Shaping a nanobody against a Planococcus DUF3006 protein

An isoleucine on one strand of the target, a DUF3006 domain-containing protein from Planococcus, offers a binder two things at once: a backbone to hydrogen-bond with and a hydrophobic side chain to lean on. Leucines and charged residues surround it. The binder is a nanobody that reaches this site mainly through CDR3, its third binding loop. Every complex here is a computed model, so the structures and outcomes are predictions, not measurements.

Target sequence: MKGILDRIEDDLYAVILVEEEGLELILPANRLPAGSTINSWFNIDAEDGQLAVTLDYETSFIKTKQAEEIMARLRKQKKGSRFKRE

Starting nanobody: QVQLQESGGGLVQTGGSLRLSCKASGRTSSILTTAWSRQAPGKQREFVASISSIRGTTYYSGSVKGRFTVSRDNAKETVYLQMNDLKPEDSAVYYCAAGDFVLTGGYISFYQYWGRGTQVTVSS

Structure prediction before any mutation:
């Protein structure tokens, strides 16, 4: 399942939101993968019967590209309206 | 290492009550959550209830909410599951599990430590 780093509580606990399941995963912040930041996406899996939290660079990349595409479409929509008056 | 031992299972009539205990031993200071799960014959193991050591926050599956209460006695290193208004569909082997994380909801596949289970049988 996938989650996003929402916040650090009490400077000790990372809170990861699993929005598709409506769940929160809370673990010691020092258990986060290196390179984790607020809004990083993770894969959350069981490996050998243990919780595994790994950075999901693919999901983070896709979400960033989707946001960039939406903004680019909105900008083109404004310019297209100007061209329509021509 | 953490060892977990369940007790308190048995036979009870529909509408009756039981209290299960999960005693933890070993390196118990690393435990952030203790959870109860159950497995009936031919069914997948399912989440029942959990309690966090961070703030004592409890979570329940929809099928037991309002009937079951999870609690913790830190002095005894024991977590309890009070089961009231028991129904035949509550019959299962009940397991306790522990992890060094909190999961707010019914996800059980990630717990590291498991007990051996205690049988609860609810007769009609």
């Amino acid at each position: 399942m996938k989650g996003i780093l929402d916040r650090i509580e009490d400077d000790l606990y990372a809170v990861i939101l699993v929005e598709e399941e409506g769940l929160e995963l809370i673990l010691p912040a020092n258990r986060l993968p290196a390179g984790s930041t607020i809004n990083s996406w993770f894969n959350i899996d069981a490996e050998d019967g243990q919780l595994a939290v790994t950075l999901d660079y693919e999901t983070s990349f896709i979400k960033t590209k989707q946001a960039e595409e939406i903004m680019a479409r909105l900008r083109k929509q404004k310019k297209g309206s100007r061209f329509k008056r021509e | 290492q953490v060892q977990l031992q369940e007790s308190g299972g048995g036979l009870v009539q529909t509408g009756g009550s039981l209290r299960l205990s999960c005693k933890a031993s070993g390196r118990t200071s690393s435990i952030l959550t203790t959870a109860w799960s159950r497995q009936a014959p031919g069914k997948q193991r399912e989440f029942v209830a959990s309690i966090s050591s961070i703030r004592g926050t409890t979570y329940y599956s929809g099928s037991v909410k309002g009937r079951f209460t999870v609690s913790r006695d830190n002095a005894k290193e024991t977590v309890y599951l009070q089961m009231n208004d028991l129904k035949p569909e509550d019959s299962a082997v009940y397991y306790c599990a522990a992890g060094d994380f909190v999961l707010t909801g019914g996800y059980i596949s990630f717990y590291q430590y498991w007990g051996r289970g205690t049988q609860v049988t609810v007769s009609s």

Numbering runs sequentially along each chain, not by an antibody scheme. Each round makes swaps in the parent sequence, the best design so far.

Round 1. In CDR3, Val102 pairs its backbone with target Ile26 and rests against it, while Gln112 lies on target Gln50. What do V102K and Q112T do? Result: The design ranks worse, and its placement is too uncertain to read contacts from. A charged lysine may be a poor neighbour for isoleucine, though either swap could be responsible.

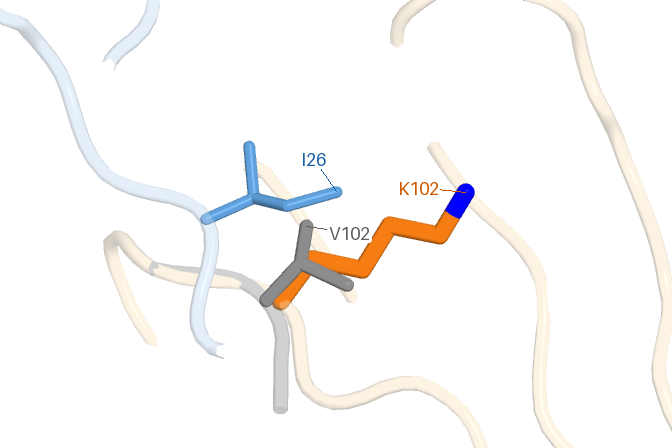
V102K beside target Ile26, with the old side chain gray, the new one orange and the target blue. The close-ups each come from a single predicted structure, whose polar contacts are dashed; the text follows the consensus of the predictions, so the two can differ.

Round 2. Leu32 in CDR1 meets target Pro28. In CDR3, Thr104 hydrogen-bonds to the backbone of target Glu24, and Ser109 grazes target Ala46. How do L32H, T104S and S109T fare? Result: A predicted loss, with no dependable model of the complex. Serine keeps threonine's hydroxyl, so the more polar histidine against proline is one plausible cause.

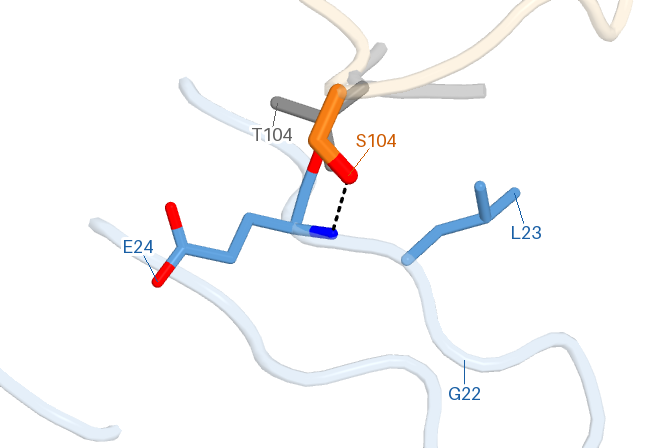
T104S with target Gly22, Leu23 and Glu24.

Round 3. Ile54 in CDR2 leans on target Tyr13, and Tyr111 in CDR3 skims target Gly49. What follows from I54V with Y111K? Result: This pair ranks worse and leaves the binding geometry unresolved. Valine may cover less of the target's aromatic ring, but its effect cannot be separated from the lysine's.

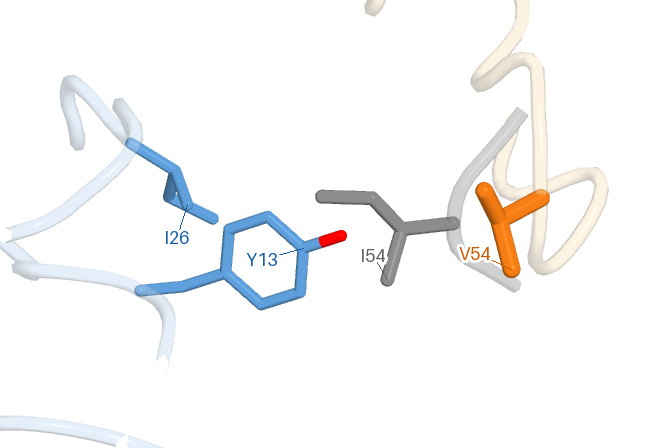
I54V laid onto the earlier design's pose, near target Tyr13 and Ile26.

Round 4. Thr33 in CDR1 has no lasting contact with the target. What happens when T33S removes its methyl group? Result: The design ranks better, and Ser33 enters the parent sequence. Serine makes no consistent contact either, so the contacts do not explain the gain.

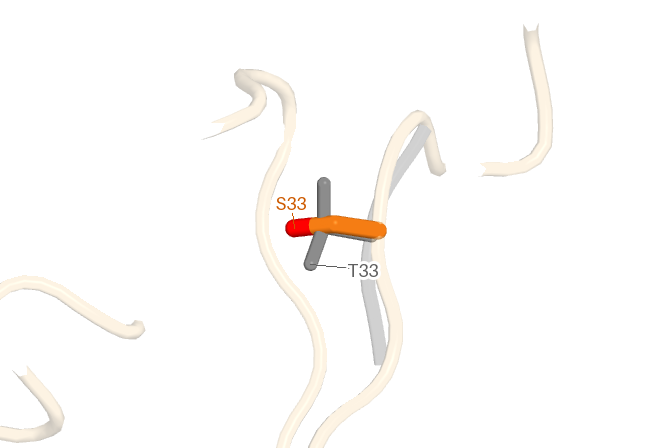
T33S, with no target residue close enough to be drawn.

Round 5. Arg55 in CDR2 forms salt bridges with target Glu9 and Asp10, while Leu103 in CDR3 nestles against target Leu23 and Leu25. Where do R55K and L103N lead? Result: The modelled interface deteriorates. Lys55 only brushes Glu9, and Asn103 scarcely reaches target residues 23 to 25. Binder Phe110 and Gln112 gain packing, while Leu32 loses target Tyr13. The lost salt bridges and a polar amide facing leucines probably both contribute.

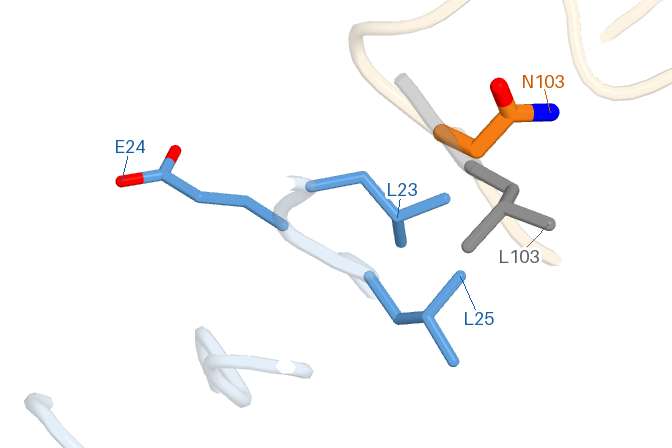
L103N with target Leu23, Glu24 and Leu25.

Round 6. Phe101 in CDR3 sits against target Leu25 and Leu51, Arg55 holds the target's acidic pair, and Tyr111 lies near target Gly49. What comes of R55Y, F101W and Y111R? Result: A large predicted loss, and the nanobody cannot be reliably placed. Tyrosine cannot form arginine's salt bridges, and tryptophan may crowd the leucines.

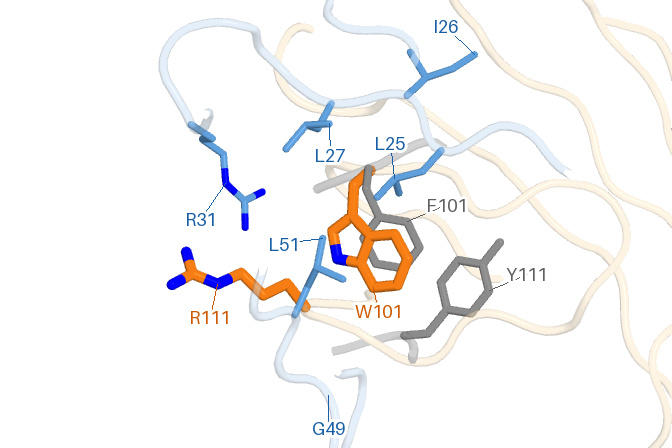
F101W and Y111R among target residues including Leu25, Gly49 and Leu51.

Round 7. Leu103 covers target Leu23 and Leu25, Thr104 bonds to target Glu24, and Gln112 lightly meets target Gly49 and Gln50. How does the design respond to L103R, T104R and Q112Y? Result: It ranks far worse, with no trustworthy arrangement. Despite the nearby glutamate, two long, charged arginines may fit poorly along a strand flanked by leucine side chains.

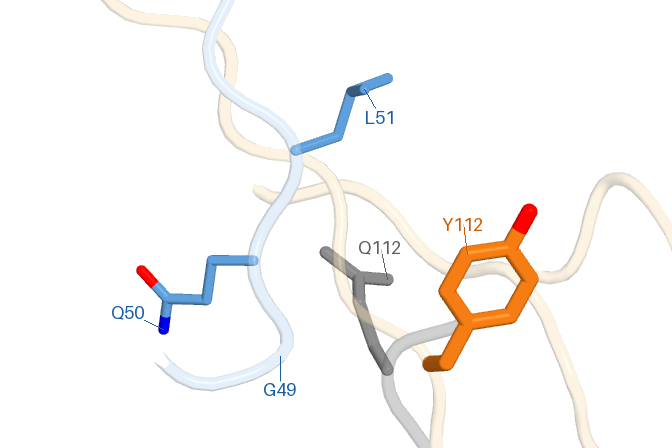
Q112Y laid onto the earlier design's pose, beside target Gly49, Gln50 and Leu51.

Round 8. Phe110 in CDR3 lies among target Met1, Ala46 and Leu51, with Tyr111 just reaching target Gly49. What is the effect of F110Y and Y111I? Result: The predicted loss is large, and the new contacts are uncertain. A hydroxyl may be costly in this nonpolar patch, and branched isoleucine could also disturb the loop.

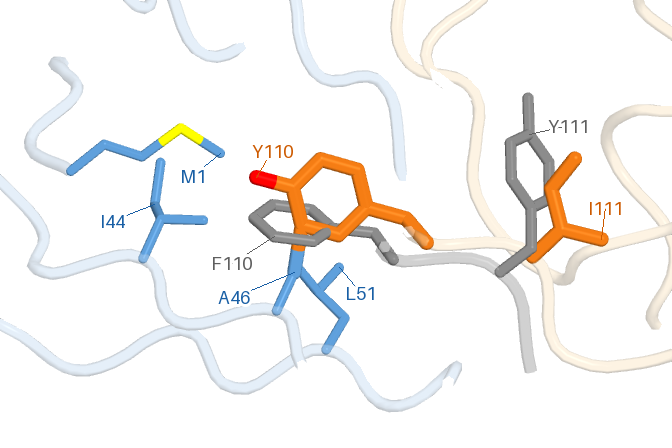
F110Y and Y111I with target Met1, Ile44, Ala46 and Leu51.

Round 9. Asp100 in CDR3 forms a salt bridge with target Arg31, while Phe101 and Leu103 cover the target's leucines. What about D100N, F101N and L103Y? Result: The modelled interface deteriorates. Asn100 hydrogen-bonds to Arg31, Asn101 still meets target Leu25 and Leu51, and Tyr103 contacts target Val18, Glu24 and Leu25. Contact persists, but giving up a charge pair and a hydrophobic ring probably lowers its quality.

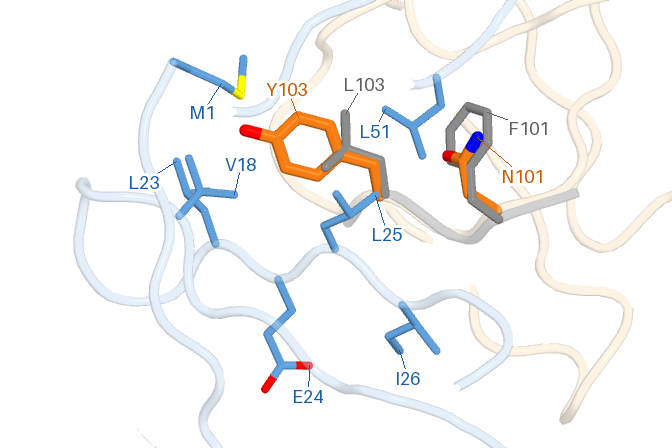
F101N and L103Y among target residues including Val18, Leu23, Leu25 and Leu51.

Round 10. Arg55 pairs with target Glu9 and Asp10, and Val102 both bonds to and rests on target Ile26. How do R55N and V102G compare? Result: They rank worse. Asn55 has no stable partner, and Gly102 keeps only the backbone bond. Binder Asp100 adds a backbone hydrogen bond to target Arg31, while Tyr107 loses its bond to target Glu21. The missing charge and side-chain packing are the likely costs.

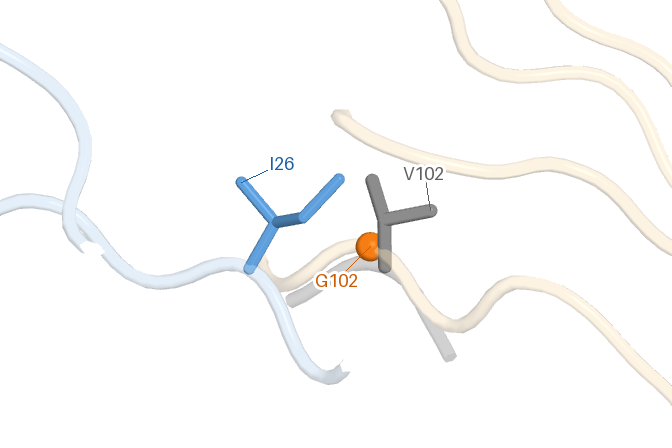
V102G next to target Ile26.

Round 11. Asp100 faces target Arg31, and Phe101 lies on target Leu25 and Leu51. What if both become tyrosine, through D100Y and F101Y? Result: The variant ranks far worse and yields no credible binding position. One swap removes the negative charge and the other brings a hydroxyl toward leucines, so either could be harmful.

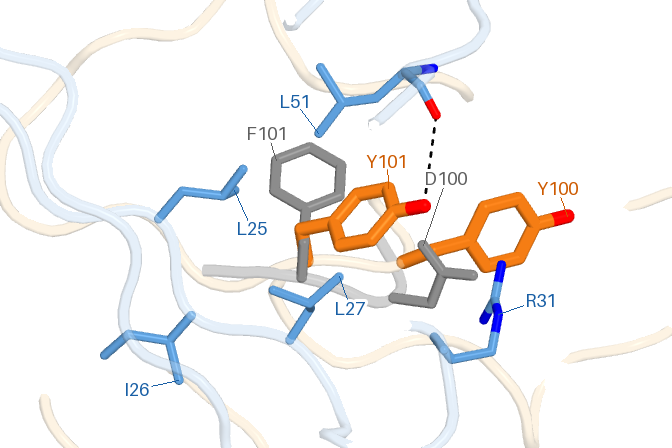
D100Y and F101Y with target residues including Leu25, Arg31 and Leu51.

Round 12. Phe110 occupies the patch around target Met1, Ala46 and Leu51, and Tyr111 grazes target Gly49. What do F110I and Y111P bring? Result: A large predicted loss, with the complex poorly defined. Isoleucine is hydrophobic but lacks the flat ring, and proline restricts the backbone, which may reshape this end of CDR3.

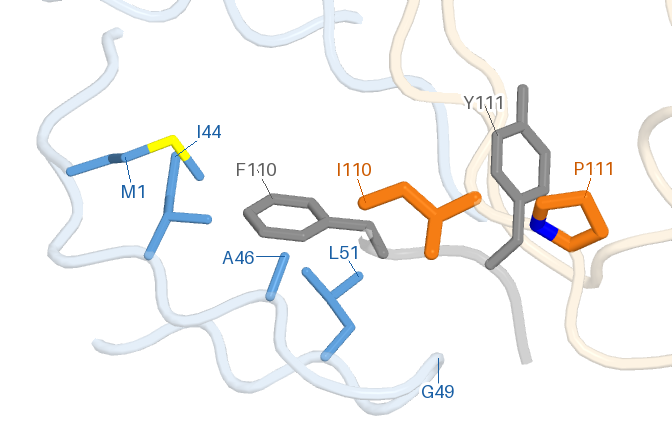
F110I and Y111P with target Met1, Ile44, Ala46, Gly49 and Leu51.

Round 13. Tyr107 in CDR3 hydrogen-bonds to target Glu21 and lies against it and Leu23, while Gln112 skims target Gly49 and Gln50. How do Y107P and Q112N turn out? Result: The ranking is essentially unchanged, and the parent sequence stays. Pro107 meets target Met1 instead, and Asn112 brushes Gln50. This suggests that the tyrosine's ring and hydrogen bond are replaceable.

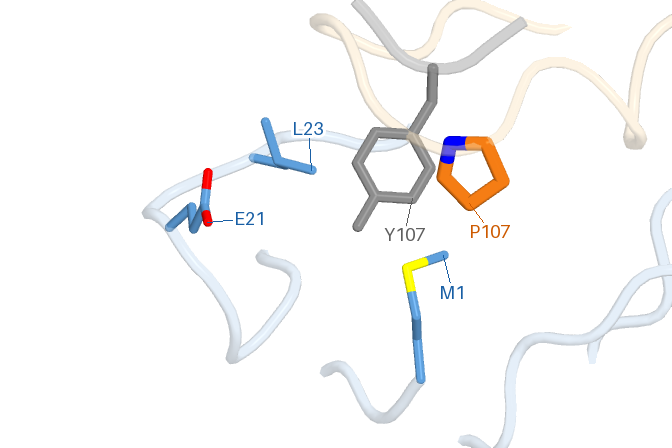
Y107P with target Met1, Glu21 and Leu23.

Round 14. Leu32 touches target Tyr13 and Pro28, Leu103 target Leu23 and Leu25, and Tyr107 target Glu21 and Leu23. What happens with L32H, L103I and Y107I? Result: The trio ranks far worse, without a clear binding mode. Histidine at 32 again accompanies a loss, though never alone, and isoleucine's branching near the backbone may not suit position 103.

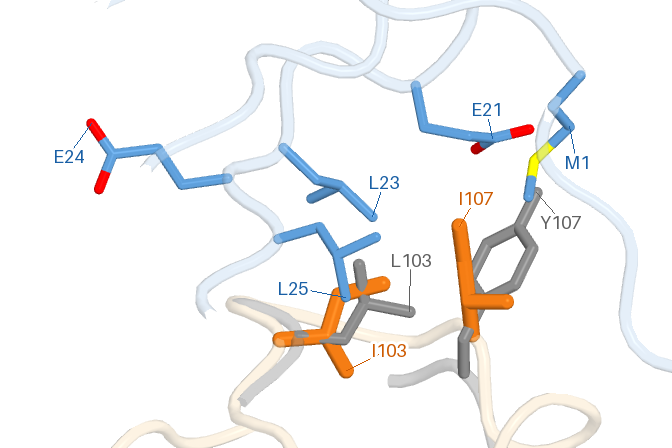
Y107I and L103I with target residues including Glu21, Leu23 and Leu25.

Round 15. Leu32 and Tyr107 hold those same contacts, and Val102 lies along target Ile26. Where do L32V, V102Y and Y107W take the design? Result: To a large predicted loss, with no placement firm enough to interpret. Valine may fall short of target Tyr13 and Pro28, while bulkier rings could hinder CDR3's approach to the strand.

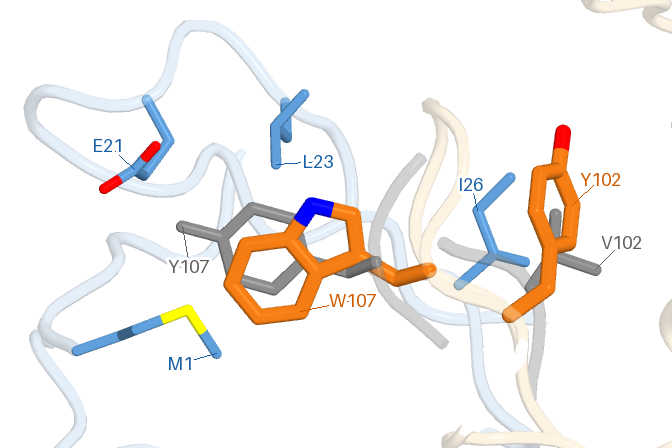
Y107W and V102Y with target Met1, Glu21, Leu23 and Ile26.

Round 16. Leu103 rests on target Leu23 and Leu25, and Ser109 hardly reaches target Ala46. What do L103W and S109L do? Result: The modelled interface improves, and both swaps join the parent sequence. Trp103 spans target Val18, Leu23, Glu24 and Leu25, whereas Leu109 only grazes target Met1. Packing against target Ile26 passes from Val102 to Thr104, Gln112 settles on target Gln50, and Tyr107 loses its hydrogen bond. Tryptophan's broad hydrophobic face is the likeliest reason for the gain, though it is not tested alone.

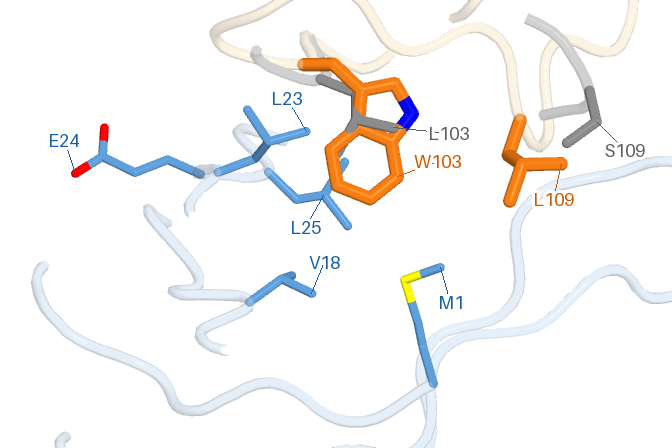
L103W and S109L with target Met1, Val18, Leu23, Glu24 and Leu25.

Round 17. Ser53 in CDR2 has no regular target partner. Thr104 bonds to target Glu24 and touches Ile26, and Tyr107 contacts target Met1, Glu21 and Leu23. How do S53L, T104S and Y107T fare? Result: A predicted gain, and all three are carried forward. Leu53 still lacks a partner, Ser104 keeps the hydrogen bonds, and Thr107 retains Leu23. Binder Val102 regains Ile26, while Trp103 and Leu109 reach Glu21. Smaller side chains may let CDR3 settle around the tryptophan.

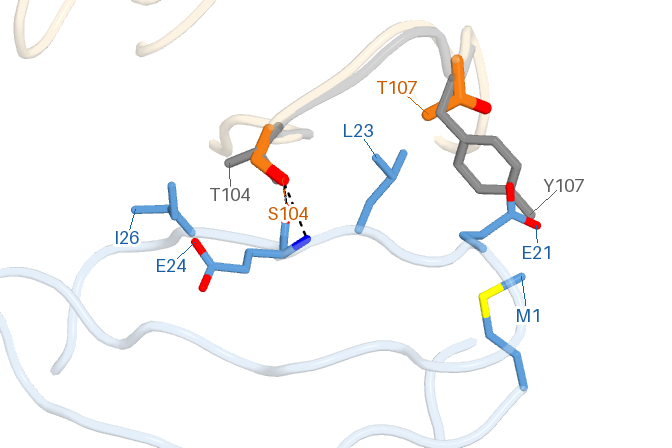
T104S and Y107T with target Met1, Glu21, Leu23, Glu24 and Ile26.

Round 18. Phe110 now contacts target Met1, Ile44, Asp45, Ala46 and Leu51. What does F110Y do by itself? Result: The design ranks worse. Tyr110 keeps only Met1 and Ala46. Binder Val102 loses its packing on target Ile26, Trp103 trades target Glu21 and Glu24 for Met1, and Ile108 picks up target Glu21 and Leu23. The added hydroxyl apparently fits this patch poorly and shifts the loop.

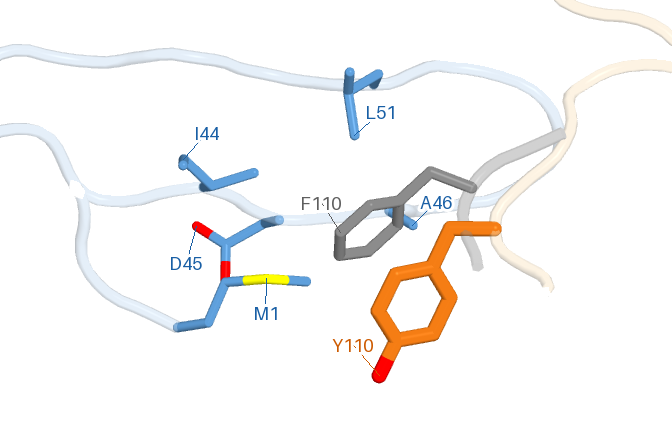
F110Y with target Met1, Ile44, Asp45, Ala46 and Leu51.

The best design comes from round 17 and carries T33S, S53L, L103W, T104S, Y107T and S109L. It ranks far better than the start, and its interface is modelled with confidence.

Final nanobody: QVQLQESGGGLVQTGGSLRLSCKASGRTSSILSTAWSRQAPGKQREFVASISLIRGTTYYSGSVKGRFTVSRDNAKETVYLQMNDLKPEDSAVYYCAAGDFVWSGGTILFYQYWGRGTQVTVSS

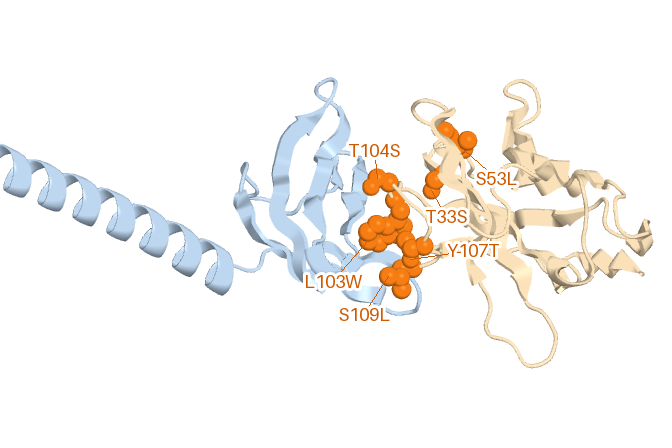
The whole final complex, with the target pale blue, the binder pale orange and side chains that differ from the start as orange spheres.

The predictions favor a CDR3 that pairs its backbone with target Glu24 and Ile26 and covers the hydrophobic surface alongside. On the binder, that means a compact valine at 102, a small hydroxyl-bearing residue at 104, a broad tryptophan at 103, and phenylalanines at 101 and 110. Around this core, the favored designs keep Asp100 opposite target Arg31 and Arg55 opposite target Asp10, with Leu32 and Ile54 against target Pro28 and Tyr13. Position 107 does not appear to need a ring. Serine is preferred to threonine at 33, for reasons the contacts do not reveal.

The clearest thing to avoid is tyrosine at 110, which ranks worse even alone. Combined swaps also argue, less directly, against removing the salt bridges, replacing Leu32 or Phe101, putting positive charge at 102 to 104, or making 102 either glycine or a bulky aromatic.